# Nanobody changes at the surface of a DUF5666 protein

The target, a DUF5666 domain-containing protein from an unclassified Hyphomicrobium: MRQLLQRSARLAILIAGNATASTAHHTYVKKYDSAKKLTLSGTVENVRFSNPHIFFTLETAKGSWTIETESIAVAKAKGLTTTHLKSGAKATVTGWPARGGGAELGLATISFPGGPSVSMRGTAR

The starting nanobody: DVQLQASGGGSVQAGGSLRLSCVASQNIDSLENMGWYRQVPGSQRERVALIPDGDLNYAGSVEGRFTISRDNAKNSIYLQMNNLKPEDSAVYYCRAYKEGVYWGQGTQVTVSS

The two are predicted to dock like this:
């Protein structure tokens, strides 16, 4: 239901035809693999708390991951603020990896030990 | 506290080879992870190769051309880079992880066509 209601942003996206060549209607869906969901733990670094999307690096035992979240307004409405999202903070994230094996993750949830848990997206769509 | 010293960068023609070395200040068996990242100006550092082996131990763009290895007696890891391409030009950084991340200084690799 929700995916169908994203029509204005997905109108260039929702020409859902297996034969439509090279459409980029679903930039997020095209970038992140909804069939896979990962959990990563590590240290927050390089926070870019800015529009159009907030980004940060999570330094993990399995490498450096670039985490894409949402706009400042969306993130704050869901409880993600600079009080907790700051360099040196420990965090556990879940999300969807970028297609093609680059260490990028589209954020689903983030939790801080002894702090809040924030749900950013319920699906990769 | 882990200190890392990377070396072996230089200039080479496309198709050539280079070998990078990274020496750690402590026994690398005590480190959870080591590896190589690279960065061109204006871009984020990107993974090249990690050790120990895992599902994502090589970037797809270097698989089959680059080989990471370790020598515990010398507290070192190496990156053998074969069939180099101009797009491999970058500053290469050694990385280690032990309860946090540690970075070495970069070593420049320049591949001319």
């Amino acid at each position: 239901m929700r995916q169908l209601l994203q029509r204005s942003a997905r109108l260039a996206i929702l020409i859902a035809g297996n034969a439509t060549a090279s459409t980029a209607h679903h930039t997020y869906v095209k970038k992140y693999d909804s069939a896979k969901k990962l959990t990563l733990s590590g240290t927050v670094e390089n926070v870019r708390f800015s529009n159009p999307h907030i980004f940060f690096t999570l330094e993990t035992a399995k490498g450096s991951w670039t985490i894409e979240t949402e706009s400042i307004a969306v993130a704050k409405a869901k409880g993600l603020t600079t009080t907790h999202l700051k360099s040196g903070a420990k965090a556990t994230v879940t999300g969807w990896p970028a297609r093609g094996g680059g260490a990028e993750l589209g954020l689903a949830t983030i939790s801080f030990p002894g702090g809040p848990s924030v749900s950013m997206r319920g699906t990769a769509r | 506290d882990v200190q890392l010293q990377a070396s072996g960068g230089g200039s080479v023609q496309a198709g050539g080879s280079l070998r990078l070395s990274c020496v750690a200040s402590q026994n690398i068996d005590s480190l959870e992870n080591m590896g190589w990242y690279r960065q061109v100006p204006g871009s984020q550092r990107e993974r090249v190769a990690l050790i120990p082996d895992g599902d994502l131990n090589y970037a797809g763009s270097v698989e089959g051309r680059f080989t990471i290895s370790r020598d515990n007696a010398k507290n070192s890891i190496y990156l053998q880079m074969n069939n180099l391409k101009p797009e491999d030009s970058a500053v290469y950084y050694c990385r280690a992880y032990k309860e946090g991340v540690y970075w070495g200084q970069g070593t420049q690799v320049t591949v001319s066509s």

The site centres on target loop T60–G63 and its flanking strands. The nanobody approaches with its binding loops (CDRs) and framework residues Y37 and Q44. Numbering is sequential along each chain, not by an antibody scheme. All structures and binding effects here are predictions; none is measured.

## CDR1 and CDR3 at the target loop

Problem: Binder Y97 packs against target T60 and A61. Does Y97F raise predicted binding?

Solution: It doesn't; it lowers it, and no reliable pose emerges. The lost hydroxyl has no evident hydrogen bond, so the contacts leave this unexplained.

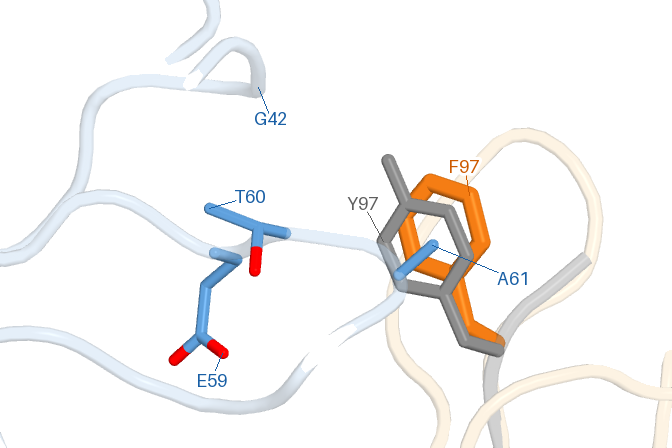
Y97F overlaid on the earlier pose near E59, T60 and A61, with the old side chain gray, the new orange and target residues blue. Here and below, any dashes link polar atoms that lie close in one sampled model; only those that persist from model to model count as bonds in the text.

Problem: Binder N33 hydrogen-bonds to target A61's backbone, and V101 touches target E59. How does the N33V, V101Y variant compare with the running best?

Solution: It is predicted to bind more weakly, with an uncertain pose. Valine's side chain cannot hydrogen-bond, but the bulky tyrosine could also be responsible.

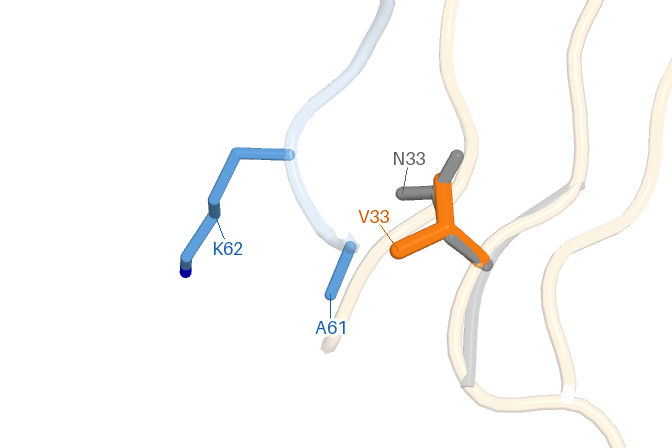
N33V overlaid on the earlier pose near target A61 and K62.

Problem: Binder N33 also packs against target A61. Does N33S outperform the running best?

Solution: Yes, by a wide predicted margin, and it becomes the running best. Serine keeps the hydrogen bond, while binder Y97 gains packing and a hydrogen bond to target E59's backbone. The shorter side chain probably lets the loop settle closer.

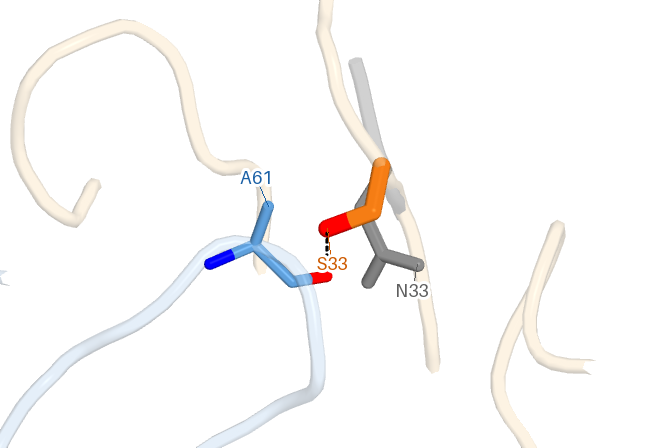
N33S beside target A61.

Problem: Binder L56 touches target W65, Y97 lies against target E59–A61, and G100 has no steady contact. Do L56I, Y97F and G100R together raise predicted binding?

Solution: They do, and all are carried forward. The pose shifts: I56 loses contact, F97 keeps the packing without the hydrogen bond, and R100 grazes target T43. Binder E99's backbone bond moves from target K90 to T43. No single change can be credited, but F97 is evidently acceptable in this setting.

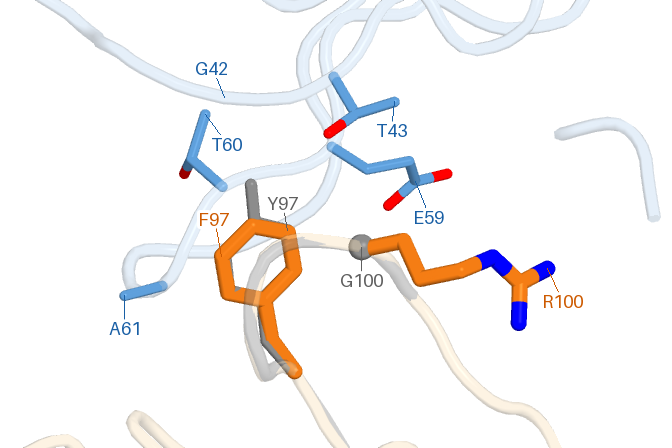
Y97F and G100R near target T43 and E59–A61, with the old binder overlaid on the new pose.

## Around target A61 and K62

Problem: Binder L50, in CDR2, rests against target K62. How does L50Y compare with the running best?

Solution: It is predicted to bind far more weakly. Tyrosine still touches K62, so the contacts give no clear reason; the ring may be too bulky.

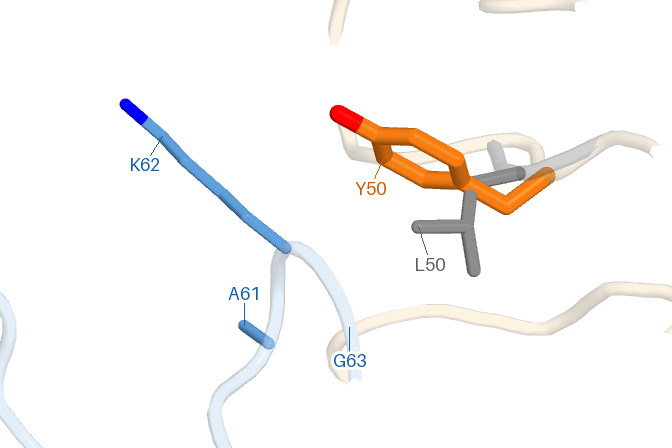
L50Y beside target A61, K62 and G63.

Problem: Binder S33 touches target A61 and hydrogen-bonds to its backbone. Does S33T outperform the running best?

Solution: No, it underperforms in the prediction. Both contacts survive, and binder E32 adds packing on A61. The cause is unclear, though the extra methyl may crowd a tight spot.

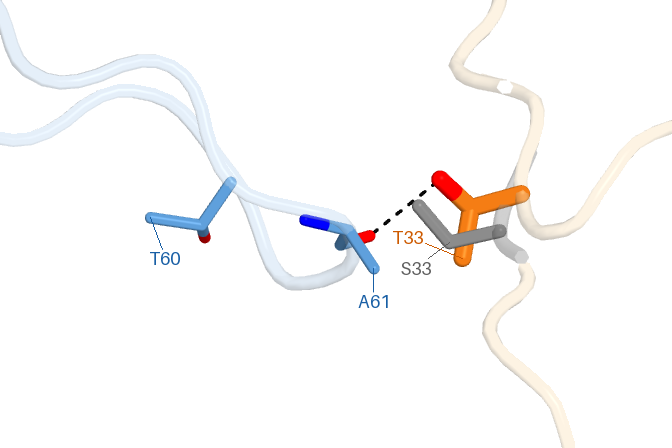
S33T beside target T60 and A61.

Problem: Binder P52 grazes target A61, and V101 packs against target E59. Do P52V and V101A raise predicted binding?

Solution: They do, giving a new running best. V52 packs against target K62, probably suiting lysine's hydrocarbon stem, and A101 still touches E59. Binder R100 gains a salt bridge to target E45, and Q44 hydrogen-bonds to target T66. Binder S33's packing on A61 and R95's bond to target G63 are lost. The two changes share the credit.

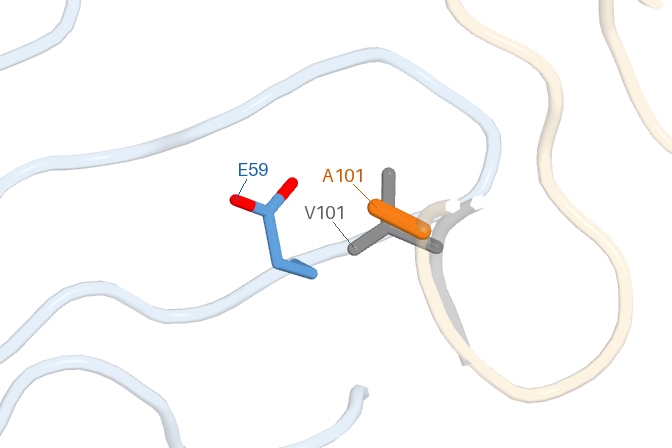
V101A beside target E59.

## CDR3 and its neighbours across the site

Problem: Binder E32 brushes target A61, S33 bonds to it, and E99's backbone bonds to target T43. How does the E32M, S33M, E99F variant compare with the running best?

Solution: Predicted binding is far weaker, with no dependable pose. Losing serine's hydroxyl is one plausible cause; replacing two charges with hydrophobic groups is another.

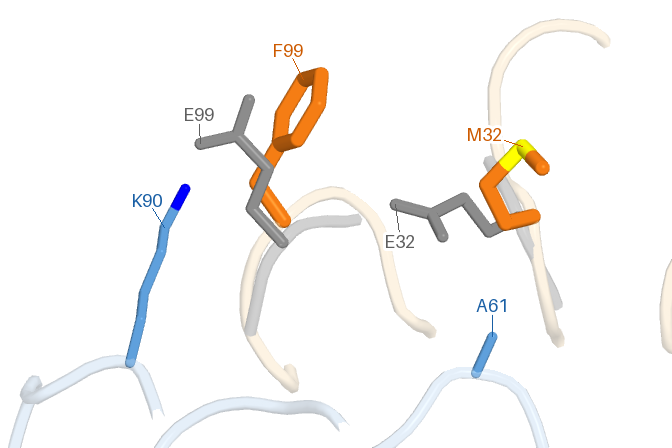
E32M and E99F overlaid on the earlier pose near target A61 and K90.

Problem: Binder R95 forms a salt bridge with target E59, hydrogen-bonds to T60 and S64, and touches G63. Binder L50 meets target K62, and R100 meets target T43 and E45. Does the L50Q, R95S, R100K variant outperform the running best?

Solution: No, it is predicted to fall far short and cannot be placed reliably. Lysine retains a charge, but serine cannot span arginine's partners, and glutamine makes a hydrophobic contact polar. Any of the three may contribute.

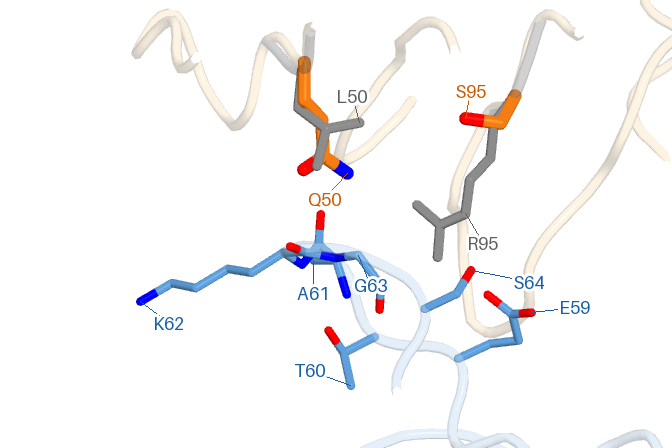
R95S and L50Q overlaid on the earlier pose along target E59–S64.

Problem: Binder V52 touches target K62, F97 covers target E59–A61, and E99's backbone bonds to target T43. Do V52E, F97K and E99H raise predicted binding?

Solution: They don't; they lower it sharply and leave the pose uncertain. Placing charges at two packing positions may be costly.

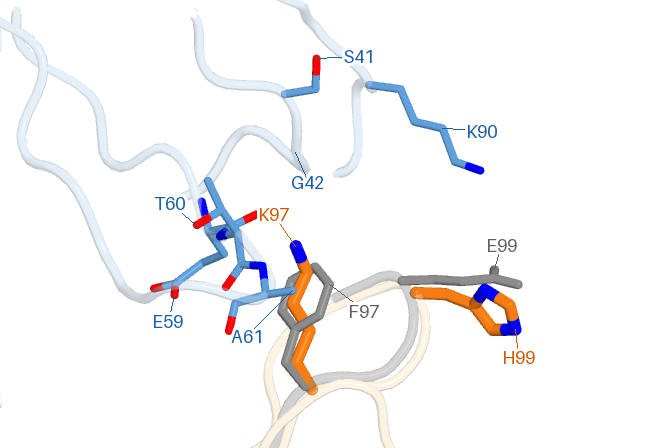
F97K and E99H overlaid on the earlier pose near target E59–A61 and K90.

Problem: Binder E99 reaches target T43 through its backbone. How does E99G compare with the running best?

Solution: It is predicted to bind about as well, so the running best stands. G99 bonds to target T43 and K90 through its backbone, suggesting the glutamate side chain is dispensable.

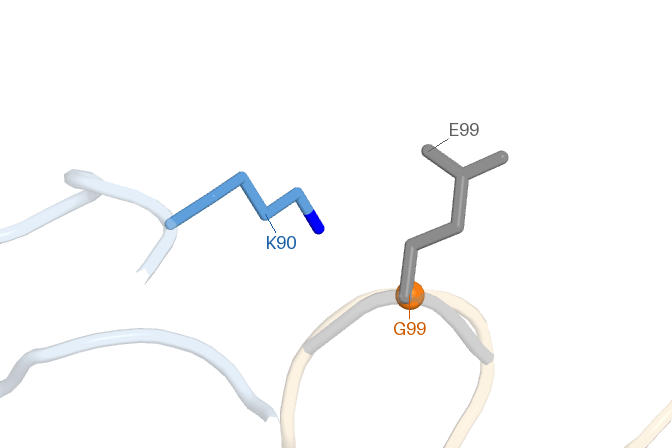
E99G near target K90.

Problem: Binder R95 and F97 both contact target E59 and T60. Does the R95Y, F97I variant outperform the running best?

Solution: No, it is predicted to underperform badly, with no convincing pose. Tyrosine cannot form the salt bridge, and isoleucine lacks the broad ring; either loss could matter.

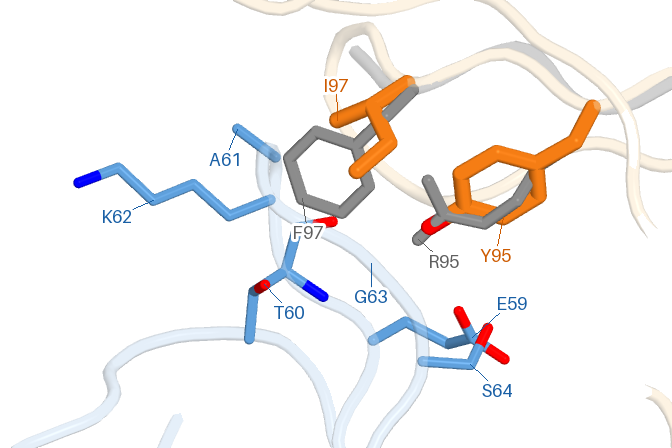
R95Y and F97I overlaid on the earlier pose along target E59–S64.

Problem: Binder L50, R95 and E99 contact target K62, E59 and T43, respectively. Do L50S, R95G and E99D raise predicted binding?

Solution: They don't; it drops steeply and the pose is unresolved. Since position 99 tolerates glycine, the shortened side chains at 50 and 95 are likelier causes.

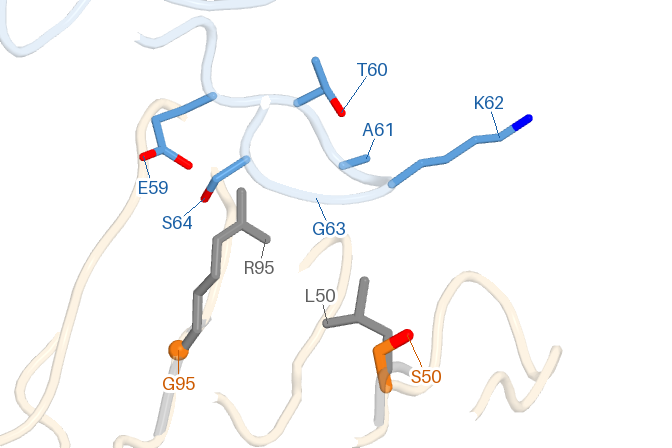
R95G and L50S overlaid on the earlier pose along target E59–S64.

Problem: Binder E32, L50 and R95 meet target A61, K62 and E59, respectively. How does the E32I, L50F, R95H variant compare with the running best?

Solution: It is predicted to bind far more weakly, without a trustworthy pose. Histidine is shorter than arginine and mostly uncharged, while phenylalanine may crowd position 50.

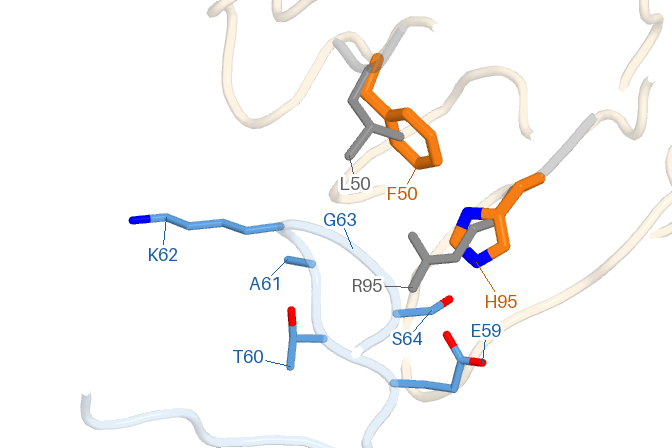
R95H and L50F overlaid on the earlier pose along target E59–S64.

Problem: Binder L50 touches target K62, while R95 and R100 pair with target E59 and E45. Does the L50I, R95L, R100S variant outperform the running best?

Solution: No, it trails far behind in the prediction, with no settled pose. Removing both salt bridges probably matters more than reshaping leucine.

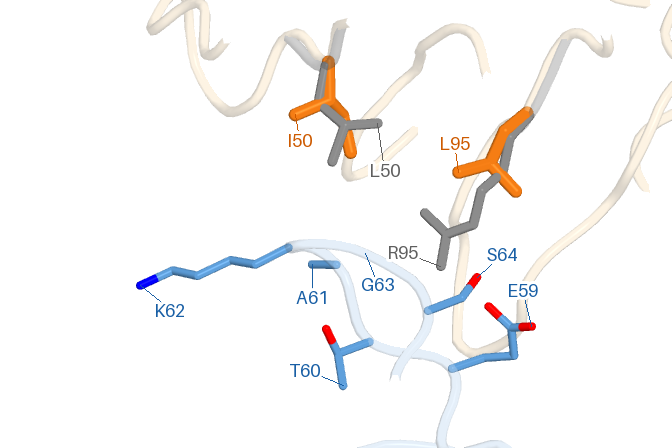
R95L and L50I overlaid on the earlier pose along target E59–S64.

Problem: Binder S33 bonds to target A61, F97 covers target E59–A61, and E99 bonds to target T43. Do S33N, F97Y and E99G raise predicted binding?

Solution: They don't; they lower it greatly. The pose shifts: N33 only grazes A61, Y97 loses E59, and G99 bonds to target K90 instead. Binder L50 and R100 lose their packing. Asparagine is the leading suspect, given serine's earlier advantage.

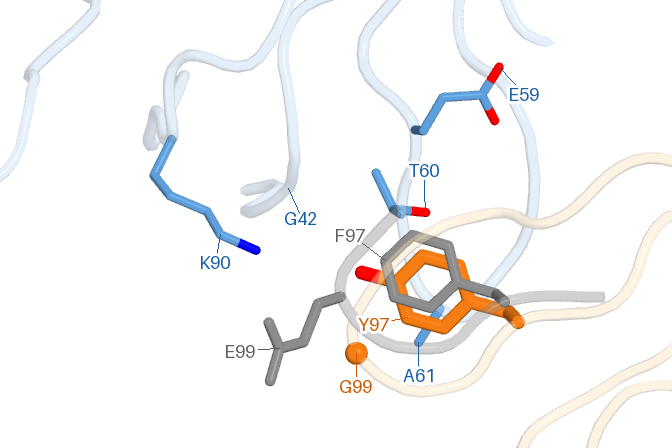
F97Y and E99G near target E59–A61 and K90.

Problem: Binder R95 links target E59, T60, G63 and S64. How does R95G alone compare with the running best?

Solution: It is predicted to bind far more weakly, with no reliable pose. This change isolates position 95, suggesting that arginine's charge and hydrogen bonds anchor the interface.

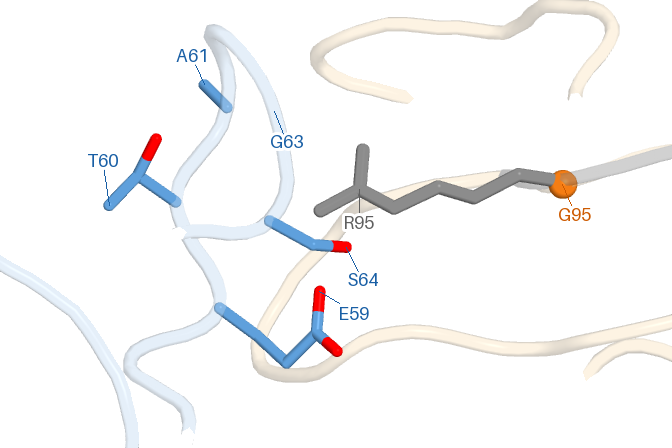
R95G overlaid on the earlier pose near target E59, T60, G63 and S64.

## The whole interface

The best design carries N33S, P52V, L56I, Y97F, G100R and V101A. It is predicted to bind far better than the start, with moderate confidence in its interface.

Its sequence: DVQLQASGGGSVQAGGSLRLSCVASQNIDSLESMGWYRQVPGSQRERVALIVDGDINYAGSVEGRFTISRDNAKNSIYLQMNNLKPEDSAVYYCRAFKERAYWGQGTQVTVSS

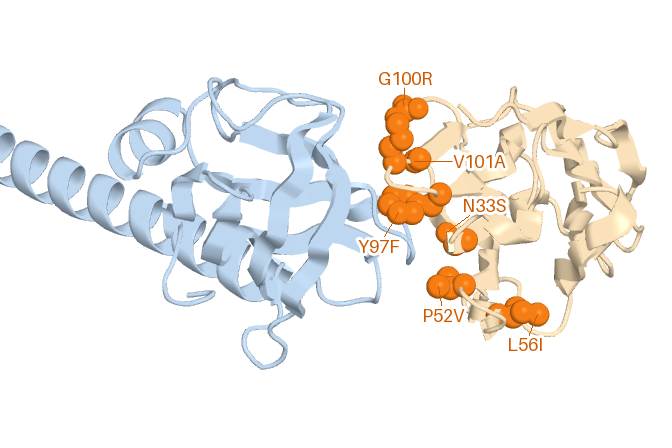
The final complex, with the target pale blue, the binder pale orange and changed side chains as orange spheres.

The predictions favor arginine at binder position 95, pairing with target E59, and a small serine at 33, bonding to target A61's backbone. They favor L50 against target K62, with binder Y37 and Q44 retained opposite target S64 and T66.

V52 on target K62, F97 over E59–A61, R100 at E45 and A101 at E59 are favored too, though only as parts of combined changes. Position 99 appears to work through its backbone and accepts glycine.

The predictions argue against replacing R95, enlarging S33 or putting an aromatic ring at 50 and, less certainly, against charges at 52 and 97.